The target is the alkaline phosphatase synthesis transcriptional regulatory protein SphR, from Lachnospiraceae.

Target sequence: MKKYIGDLEKVRVCQKIVYMADSSNEQSVFYDCLSREYPIVYQPIQDNLDLFLILEQTTVLCIIEMIRFSENSRKLIGAIRRKTNMPILFISKTNLDVKRKEENRFAIESGADEYWGCSMDIEEKMLRLKALIRLQNRIRETSTIWYFQKLQIVLGSRQVFCGEIEIILTKIEFDIICFLAQQNGRVVTYKELYEAVWNREYLRDDANIMAHIHRIRQKIEKDIKKPEYIQNVYGVGYRFGEFAQEVS

Starting minibinder: SDEEIRALLAEVIALMRELGLPEEDVDNMALATSVPQDWYGDDEAIRFLRGQIRAVRERLRRAQ

In silico complex, binder last:
């Protein structure tokens, strides 16, 4: 059983999209919009495709954009689906509405999770894409356990253990620990922490943050006067402990 | 001093209640001022409480 920062590295990653397209594709408004929000690894389809990029833990979505659905599309979708359960989005560039229902059925049957024709507006595309990524992130989090010395964070069940003893946390307490742990030792300001956990504008809510941190420390620290996991950076905020970096 | 901290805490709590903030927020304010490792001395606690009083007074002014 791993109890070190190594498991945190498996979870804490910069998310990317693998975008595969016909080699003659024009740059699209959708691609431009998407590239502003996500790192994209672009792969032309016409040559040997590097499926290894798709299997990297950082990949959260695979997009296949082709002029139309074809036997090559079916084979590619199937090859990816045999190796991973990540979301696959197929985009047809053609405006031929006559075949859209048929292509949609074939794409889904081949293993794609979504099929888009060319007529969907950009705002709708972005909303649906974000929903797919949200689902993928939820699936990955339910299988993840983070280890920090004696502390274990089980994302799927929202449980925390210190050694073999479960530590009962409120929803906000768990969200605070998870957010801080995700930062890989980076200092998190009061504003950042508040807005991430409460999903509201920070209005100098320092006392609420401080009170919750105190309650967490009472539950997880051996000596609250010398915290090992949640450490102050006075006047700035908090960081998740130096001890998380003592992995062998 | 402890006397000054208690007076400032009482003042901020009264203002928070006038603004209509939940009692949980009041409890959190009291807890935050009682935790020494977040405060390195009375001066830090006093400065924090005075800042909170100003913030709550500004929120009351805007609500009018």
């Amino acid at each position: 059983m791993k109890k070190y920062i190594g498991d945190l590295e498996k979870v804490r990653v910069c998310q990317k999209i693998v975008y595969m397209a016909d080699s003659s594709n024009e740059q699209s408004v959708f691609y431009d919009c998407l590239s502003r929000e996500y790192p994209i690894v672009y792969q032309p389809i016409q040559d040997n495709l590097d499926l290894f990029l798709i299997l990297e833990q950082t990949t959260v979505l695979c997009i296949i954009e082709m002029i139309r659905f074809s036997e090559n599309s079916r084979k590619l979708i199937g090859a990816i689906r045999r190796k991973t359960n990540m979301p696959i989005l197929f985009i047809s560039k053609t405006n031929l509405d006559v075949k859209r229902k048929e292509e949609n059925r074939f794409a889904i049957e081949s293993g794609a999770d979504e099929y888009w024709g060319c007529s969907m507006d950009i705002e709708e595309k972005m909303l649906r894409l974000k929903a797919l990524i949200r689902l993928q992130n939820r699936i990955r989090e339910t299988s993840t356990i983070w280890y920090f010395q004696k502390l274990q964070i089980v994302l799927g069940s929202r449980q925390v253990f210190c050694g073999e003893i479960e530590i009962i946390l409120t929803k906000i307490e768990f969200d605070i620990i998870c957010f801080l742990a995700q930062q890989n030792g980076r200092v998190v300001t009061y504003k950042e922490l508040y807005e991430a956990v409460w999903n509201r504008e920070y209005l100098r809510d320092d006392a609420n943050i401080m009170a919750h941190i105190h309650r967490i420390r009472q539950k997880i620290e051996k000596d609250i006067k010398k915290p090992e996991y949640i450490q102050n950076v006075y006047g700035v905020g908090y960081r998740f402990g130096e001890f998380a970096q003592e992995v062998s | 001093s402890d006397e000054e901290i208690r007076a400032l805490l009482a003042e901020v709590i009264a203002l928070m209640r006038e603004l209509g903030l939940p009692e949980e927020d009041v409890d959190n304010m009291a807890l935050a001022t009682s935790v020494p490792q977040d405060w390195y001395g009375d001066d830090e606690a006093i400065r924090f409480l005075r800042g909170q009083i100003r913030a709550v007074r500004e929120r009351l002014r805007r609500a009018q």

Every structure here is computer-generated, and every effect on binding is predicted from those structures rather than measured.

The first round swaps Asp25→Met in the binder's second helix, and predicted affinity falls. Asp25 only grazes target Asn208, yet with methionine there the binder has no reliable placement on the target. So light a contact explains little, although the aspartate's charge or polarity may matter. The starting design remains the parent, the best design so far, on which the next swap is made.

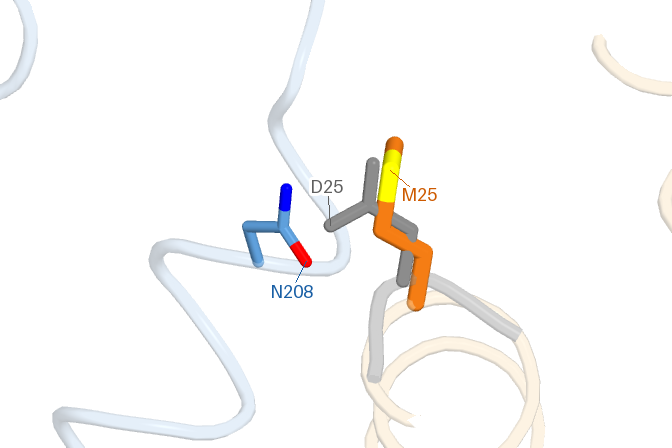
Asp25→Met is shown beside target Asn208, with the old side chain in gray, the new one in orange and the target in blue. In every panel, a dashed line is a polar contact in that particular model; the text goes by what most predictions agree on, which may be fewer bonds.

Phe48→Lys, in the binder's third helix, is predicted to diminish binding greatly. The parent's phenyl ring rests against target Ala207 and Met210, whereas the variant finds no convincing bound position. A charged amine is probably a poor partner for these nonpolar side chains, which cannot replace the water it would shed. Phe48 stays.

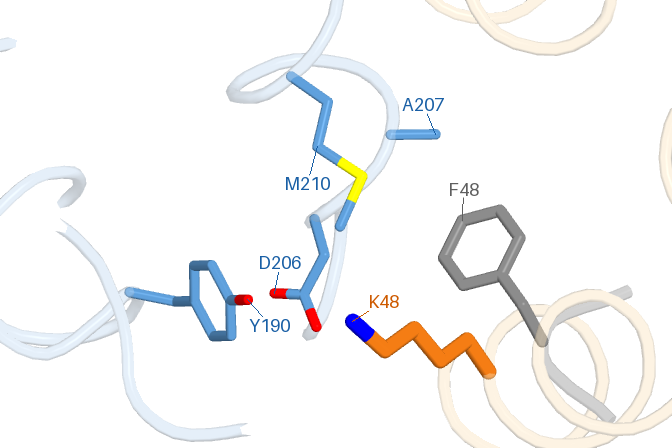
Phe48→Lys appears with target Tyr190, Asp206, Ala207 and Met210.

With Met29→Tyr, in the second helix, predicted affinity falls steeply. Methionine lies against target Ala207, and the tyrosine variant cannot be placed with any certainty. A flexible chain may fit a space here that a rigid, broader ring cannot. The swap is dropped.

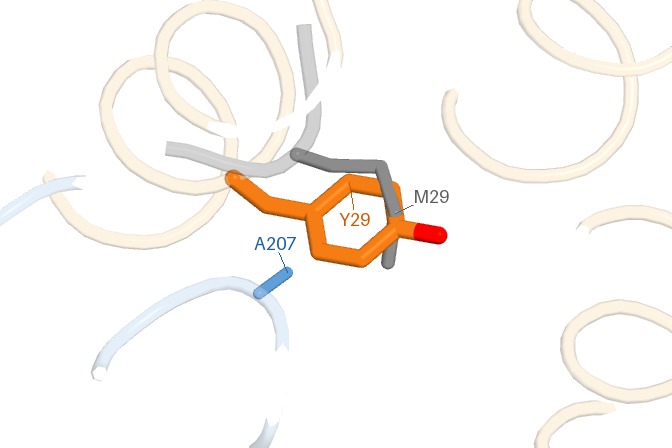
Met29→Tyr is seen near target Ala207, with the variant laid onto the parent's pose.

The next round tries Leu19→Asp in the first helix, which is predicted to diminish binding sharply. Leu19 makes no lasting contact with the target, so no lost contact accounts for the variant's uncertain placement. One possibility is that leucine helps hold the binder's helices together and a carboxylate unsettles them. The parent is kept.

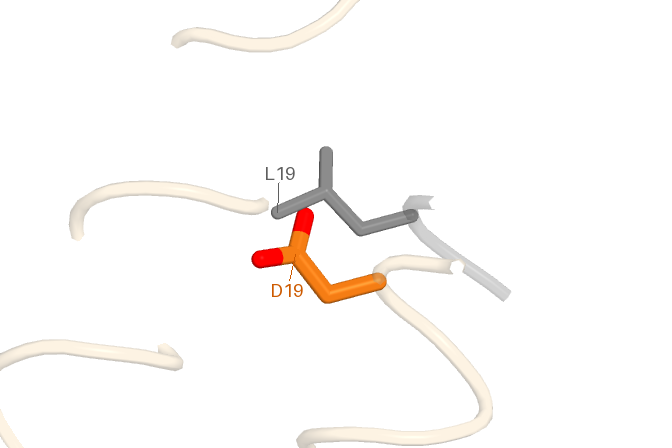
Leu19→Asp is shown with no target residue near enough to draw.

Asp38→Ile, in the second helix, brings a large fall in predicted affinity. The aspartate has no consistent partner in this parent, and the isoleucine variant has no well-defined bound position. The contacts leave the cause open, though replacing a charge with a branched hydrocarbon could disturb solvation or longer-range attraction. Asp38 is retained.

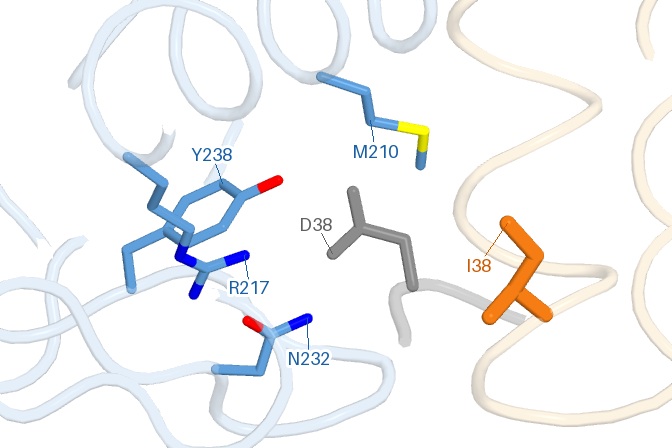
Asp38→Ile is drawn with target Met210, Arg217, Asn232 and Tyr238, the variant laid onto the parent's pose.

In the third helix, Arg54→Glu is predicted to boost binding. Neither side chain touches the target consistently, so the gain has no direct explanation at the interface. A more negative binder may suit a site that includes target Arg204, Arg215 and Arg217, or glutamate may steady its own helix by pairing with binder Arg50 or Arg57. This variant becomes the parent.

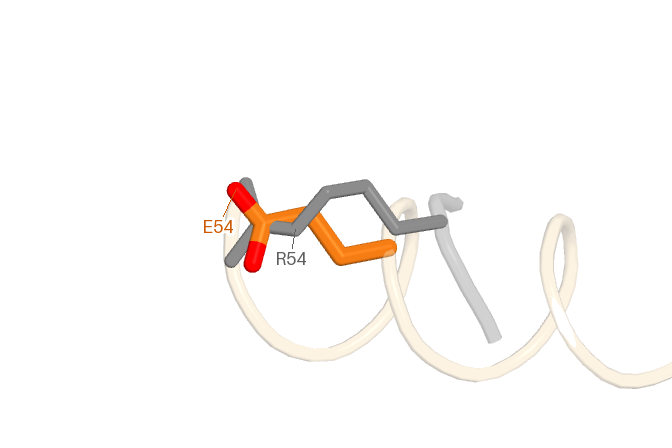
Arg54→Glu is shown without target residues, since none lies close by.

Predicted affinity rises when the next round makes Tyr40→Gln in the second helix. In the parent, tyrosine hydrogen-bonds to target Asn232 and leans on target Tyr234. Glutamine keeps the Tyr234 contact, while binder Asp38 takes up a hydrogen bond to Asn232. Elsewhere, binder Phe48 gains contact with target Asp206, and binder Pro36 parts from target Met210. The benefit may come from this resettling around a smaller side chain more than from glutamine itself. Gln40 is carried forward with Glu54.

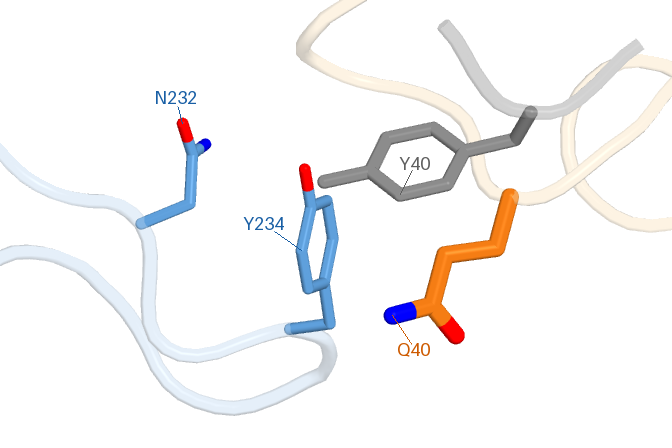
Tyr40→Gln appears beside target Asn232 and Tyr234.

Gln52→Tyr, in the third helix, is predicted to diminish binding severely. The glutamine amide hydrogen-bonds to the backbone of target Arg204, a residue that tyrosine merely brushes. Binder Phe48 also loses its contact with target Met210, as does binder Ala55 with target Arg204. A bond to backbone demands a particular reach and angle, and the bulky ring probably both misses it and displaces its neighbors. The parent keeps Gln52.

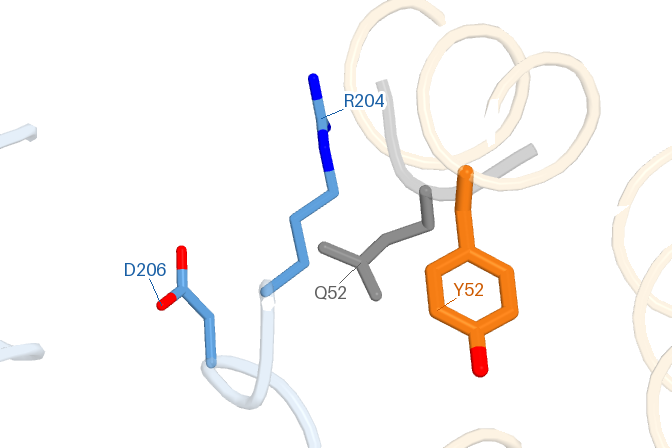
Gln52→Tyr is shown with target Arg204 and Asp206.

After Val35→Thr, in the second helix, predicted affinity falls. Valine sits against target His214, while threonine hardly reaches it. The two side chains have nearly the same shape, with a hydroxyl in place of one methyl, which suggests that the histidine ring is better served here by a nonpolar surface. The swap is set aside.

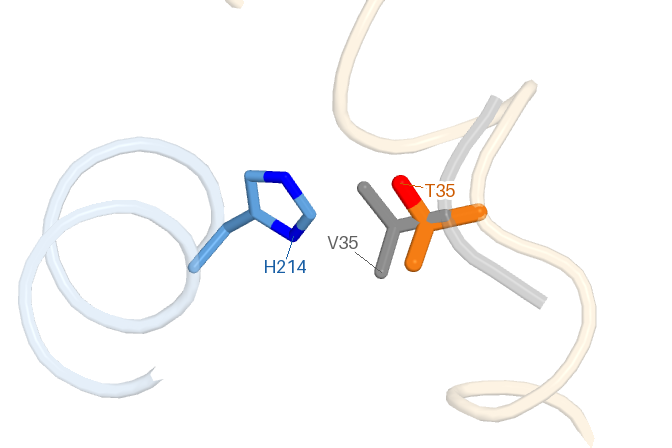
Val35→Thr is seen next to target His214.

The following round reverses a charge in the third helix with Arg59→Glu, and predicted affinity falls a long way. The parent's arginine lies along target Leu203. The variant binds in a different pose, in which glutamate meets target Ala211 and Arg215 and forms a salt bridge with the latter. That bridge apparently cannot make up for leaving the original arrangement, and added negative charge is evidently no general remedy. Arg59 stays.

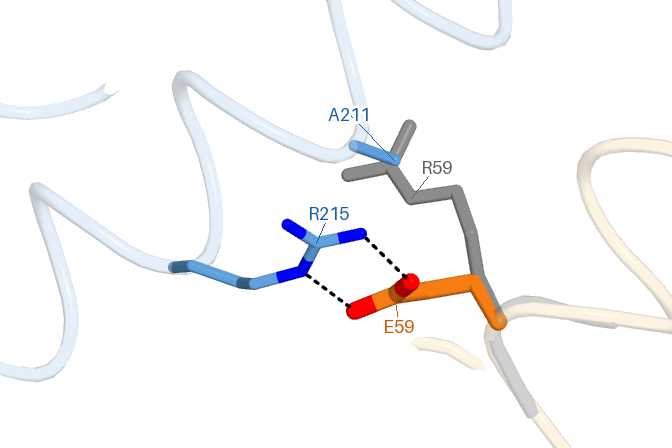
Arg59→Glu is drawn with target Ala211 and Arg215, the parent binder laid onto the new pose.

Val35→Ser is predicted to diminish binding greatly. Serine replaces valine's nonpolar contact with a hydrogen bond to target His214, and binder Ala55 loses touch with target Arg204. Valine, threonine and serine thus fare progressively worse as their hydrocarbon surface shrinks. A hydrogen bond that water could also supply seems a poor trade for that surface, and the parent is unchanged.

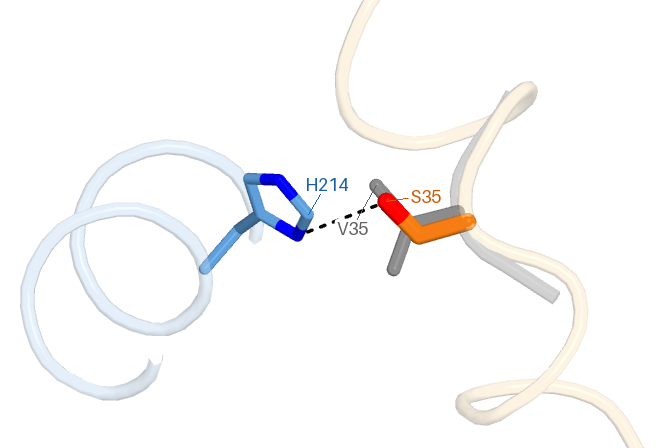
Val35→Ser appears with target His214.

With Asp25→Asn, predicted affinity falls. Both side chains only skim target Asn208, so the contacts do not distinguish them. Asparagine preserves the size and much of the polarity of aspartate but, like methionine earlier, removes its charge. Together the two swaps hint that the charge is useful, perhaps through attraction to the site's basic residues. Asp25 remains.

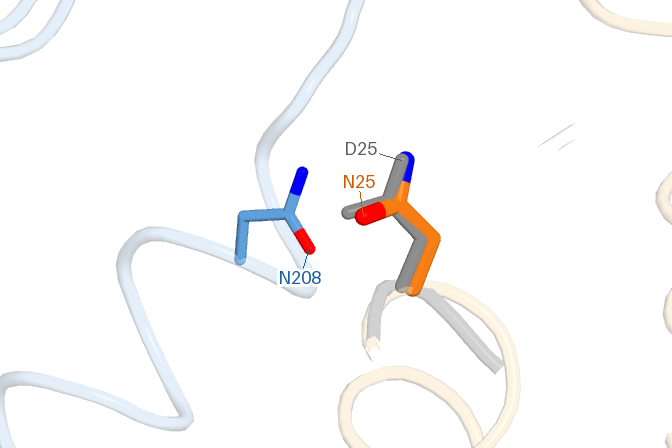
Asp25→Asn is shown beside target Asn208.

The next swap, Phe48→Ser, is predicted to diminish binding. The ring covers target Asp206, Ala207 and Met210, whereas serine offers only a hydrogen bond to Asp206, and the binder shifts. Binder Asp25 gains a salt bridge to target Arg200, and binder Asn28 settles against target His212 with a hydrogen bond. In exchange, Asn28 no longer nestles against target Asn208 and Ala211, and binder Leu31 also leaves Ala211. As with lysine at this position, the likely cost is lost nonpolar contact, which the new polar links do not appear to repay. Phe48 is kept.

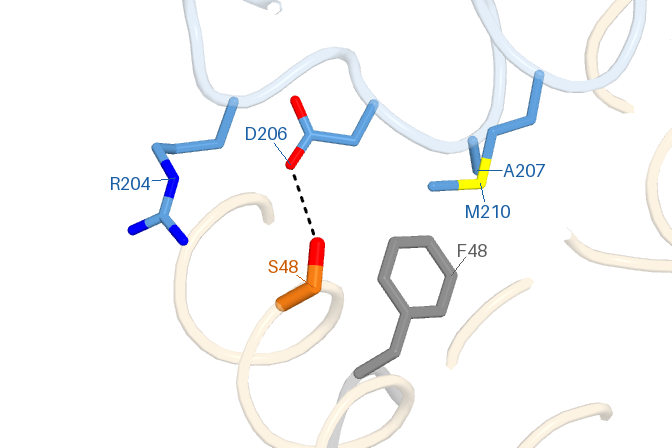
Phe48→Ser is seen with target Arg204, Asp206, Ala207 and Met210.

Pro36→Met, in the second helix, is predicted to boost binding. Proline has no persistent target contact in this parent, while methionine reaches target Met210. Binder Trp39 also gains contact with target Pro227, although binder Asp38 loses its hydrogen bond to target Asn232 and binder Phe48 leaves target Asp206. The flexible thioether plausibly extends the nonpolar interface, and removing proline may also relieve strain in the helix. Met36 joins Gln40 and Glu54 in the new parent.

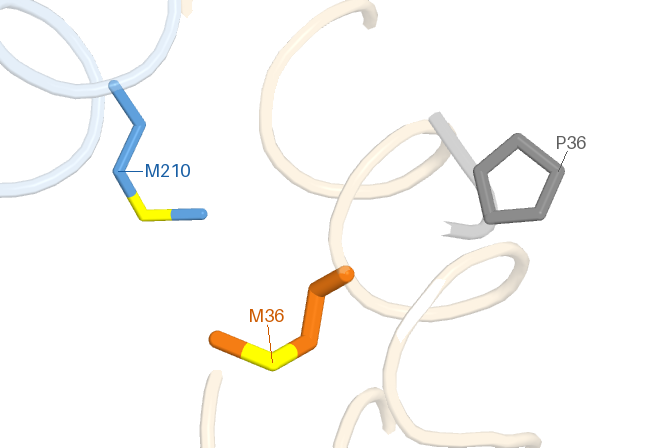
Pro36→Met is drawn beside target Met210, with the earlier binder laid onto the new pose.

Restoring the original residue through Gln40→Tyr leaves predicted affinity essentially unchanged. Glutamine by now makes only glancing contact with target Tyr234. Tyrosine rests against it and hydrogen-bonds to target Asn232. Binder Trp39 also meets Asn232, and binder Glu44 touches and hydrogen-bonds to Tyr234. These added contacts bring no clear gain, and glutamine's earlier advantage seems to depend on the surrounding sequence. The parent keeps Gln40.

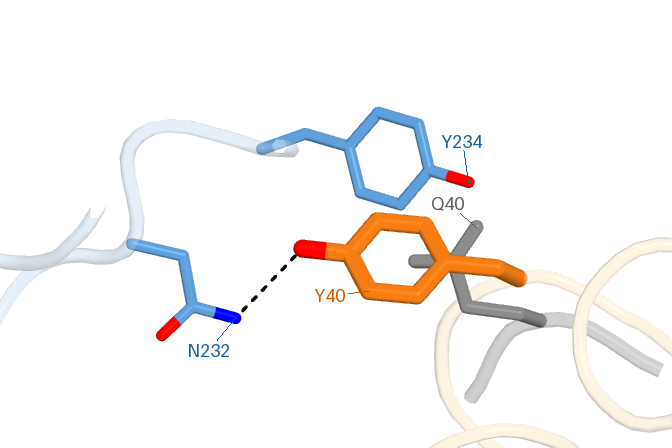
Gln40→Tyr appears with target Asn232 and Tyr234.

The best design overall carries Pro36→Met + Tyr40→Gln + Arg54→Glu. Its predicted affinity is far above that of the starting design, and its interface is modelled with confidence.

Final sequence: SDEEIRALLAEVIALMRELGLPEEDVDNMALATSVMQDWQGDDEAIRFLRGQIEAVRERLRRAQ

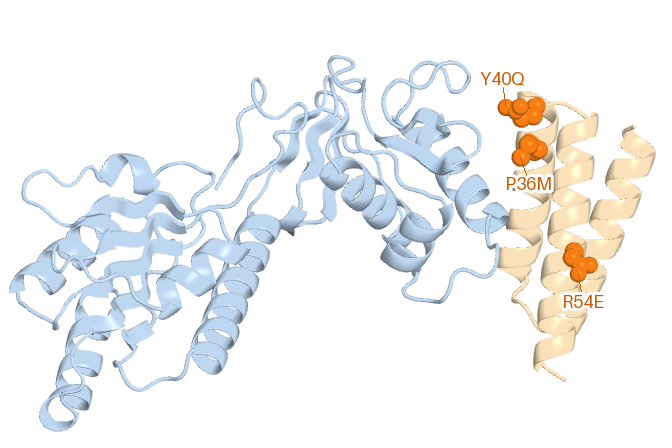
The whole final complex shows the target in pale blue and the binder in pale orange, with the side chains from Pro36→Met + Tyr40→Gln + Arg54→Glu as orange spheres.

Against this target, the predictions favor a binder that covers the helical surface of Ala207, Met210, Ala211 and His214 with well-fitted nonpolar side chains. On the binder, that means an aromatic ring at 48, flexible methionines at 29 and 36, and valine at 35. Binder Leu31 and Ala32 share this surface, and Trp39 lies against target Arg217, Ile224 and Pro227, though no swap tests these positions.

Polar contacts border this patch. The predictions favor binder Gln52 for its hydrogen bond to the backbone of target Arg204, a residue also engaged by binder Ala55 and the backbone of Gly51. They also favor keeping binder Arg59, which in the final design lies along target Leu203 and pairs with target Asp205, and binder Asp38, which pairs with target Lys225. Binder Asn28, untested, hydrogen-bonds to target Asn208 and Arg215. Acidic residues at binder positions 25 and 54 and leucine at 19 are preferred despite little or no direct contact, while position 40 accepts glutamine or tyrosine once Met36 is present. The changes to avoid, by these predictions, are tyrosine at 29 or 52, loss or reversal of charge at 25, 38 or 59, an acid at 19, and polar replacements at 35 or 48, even those that offer a new hydrogen bond.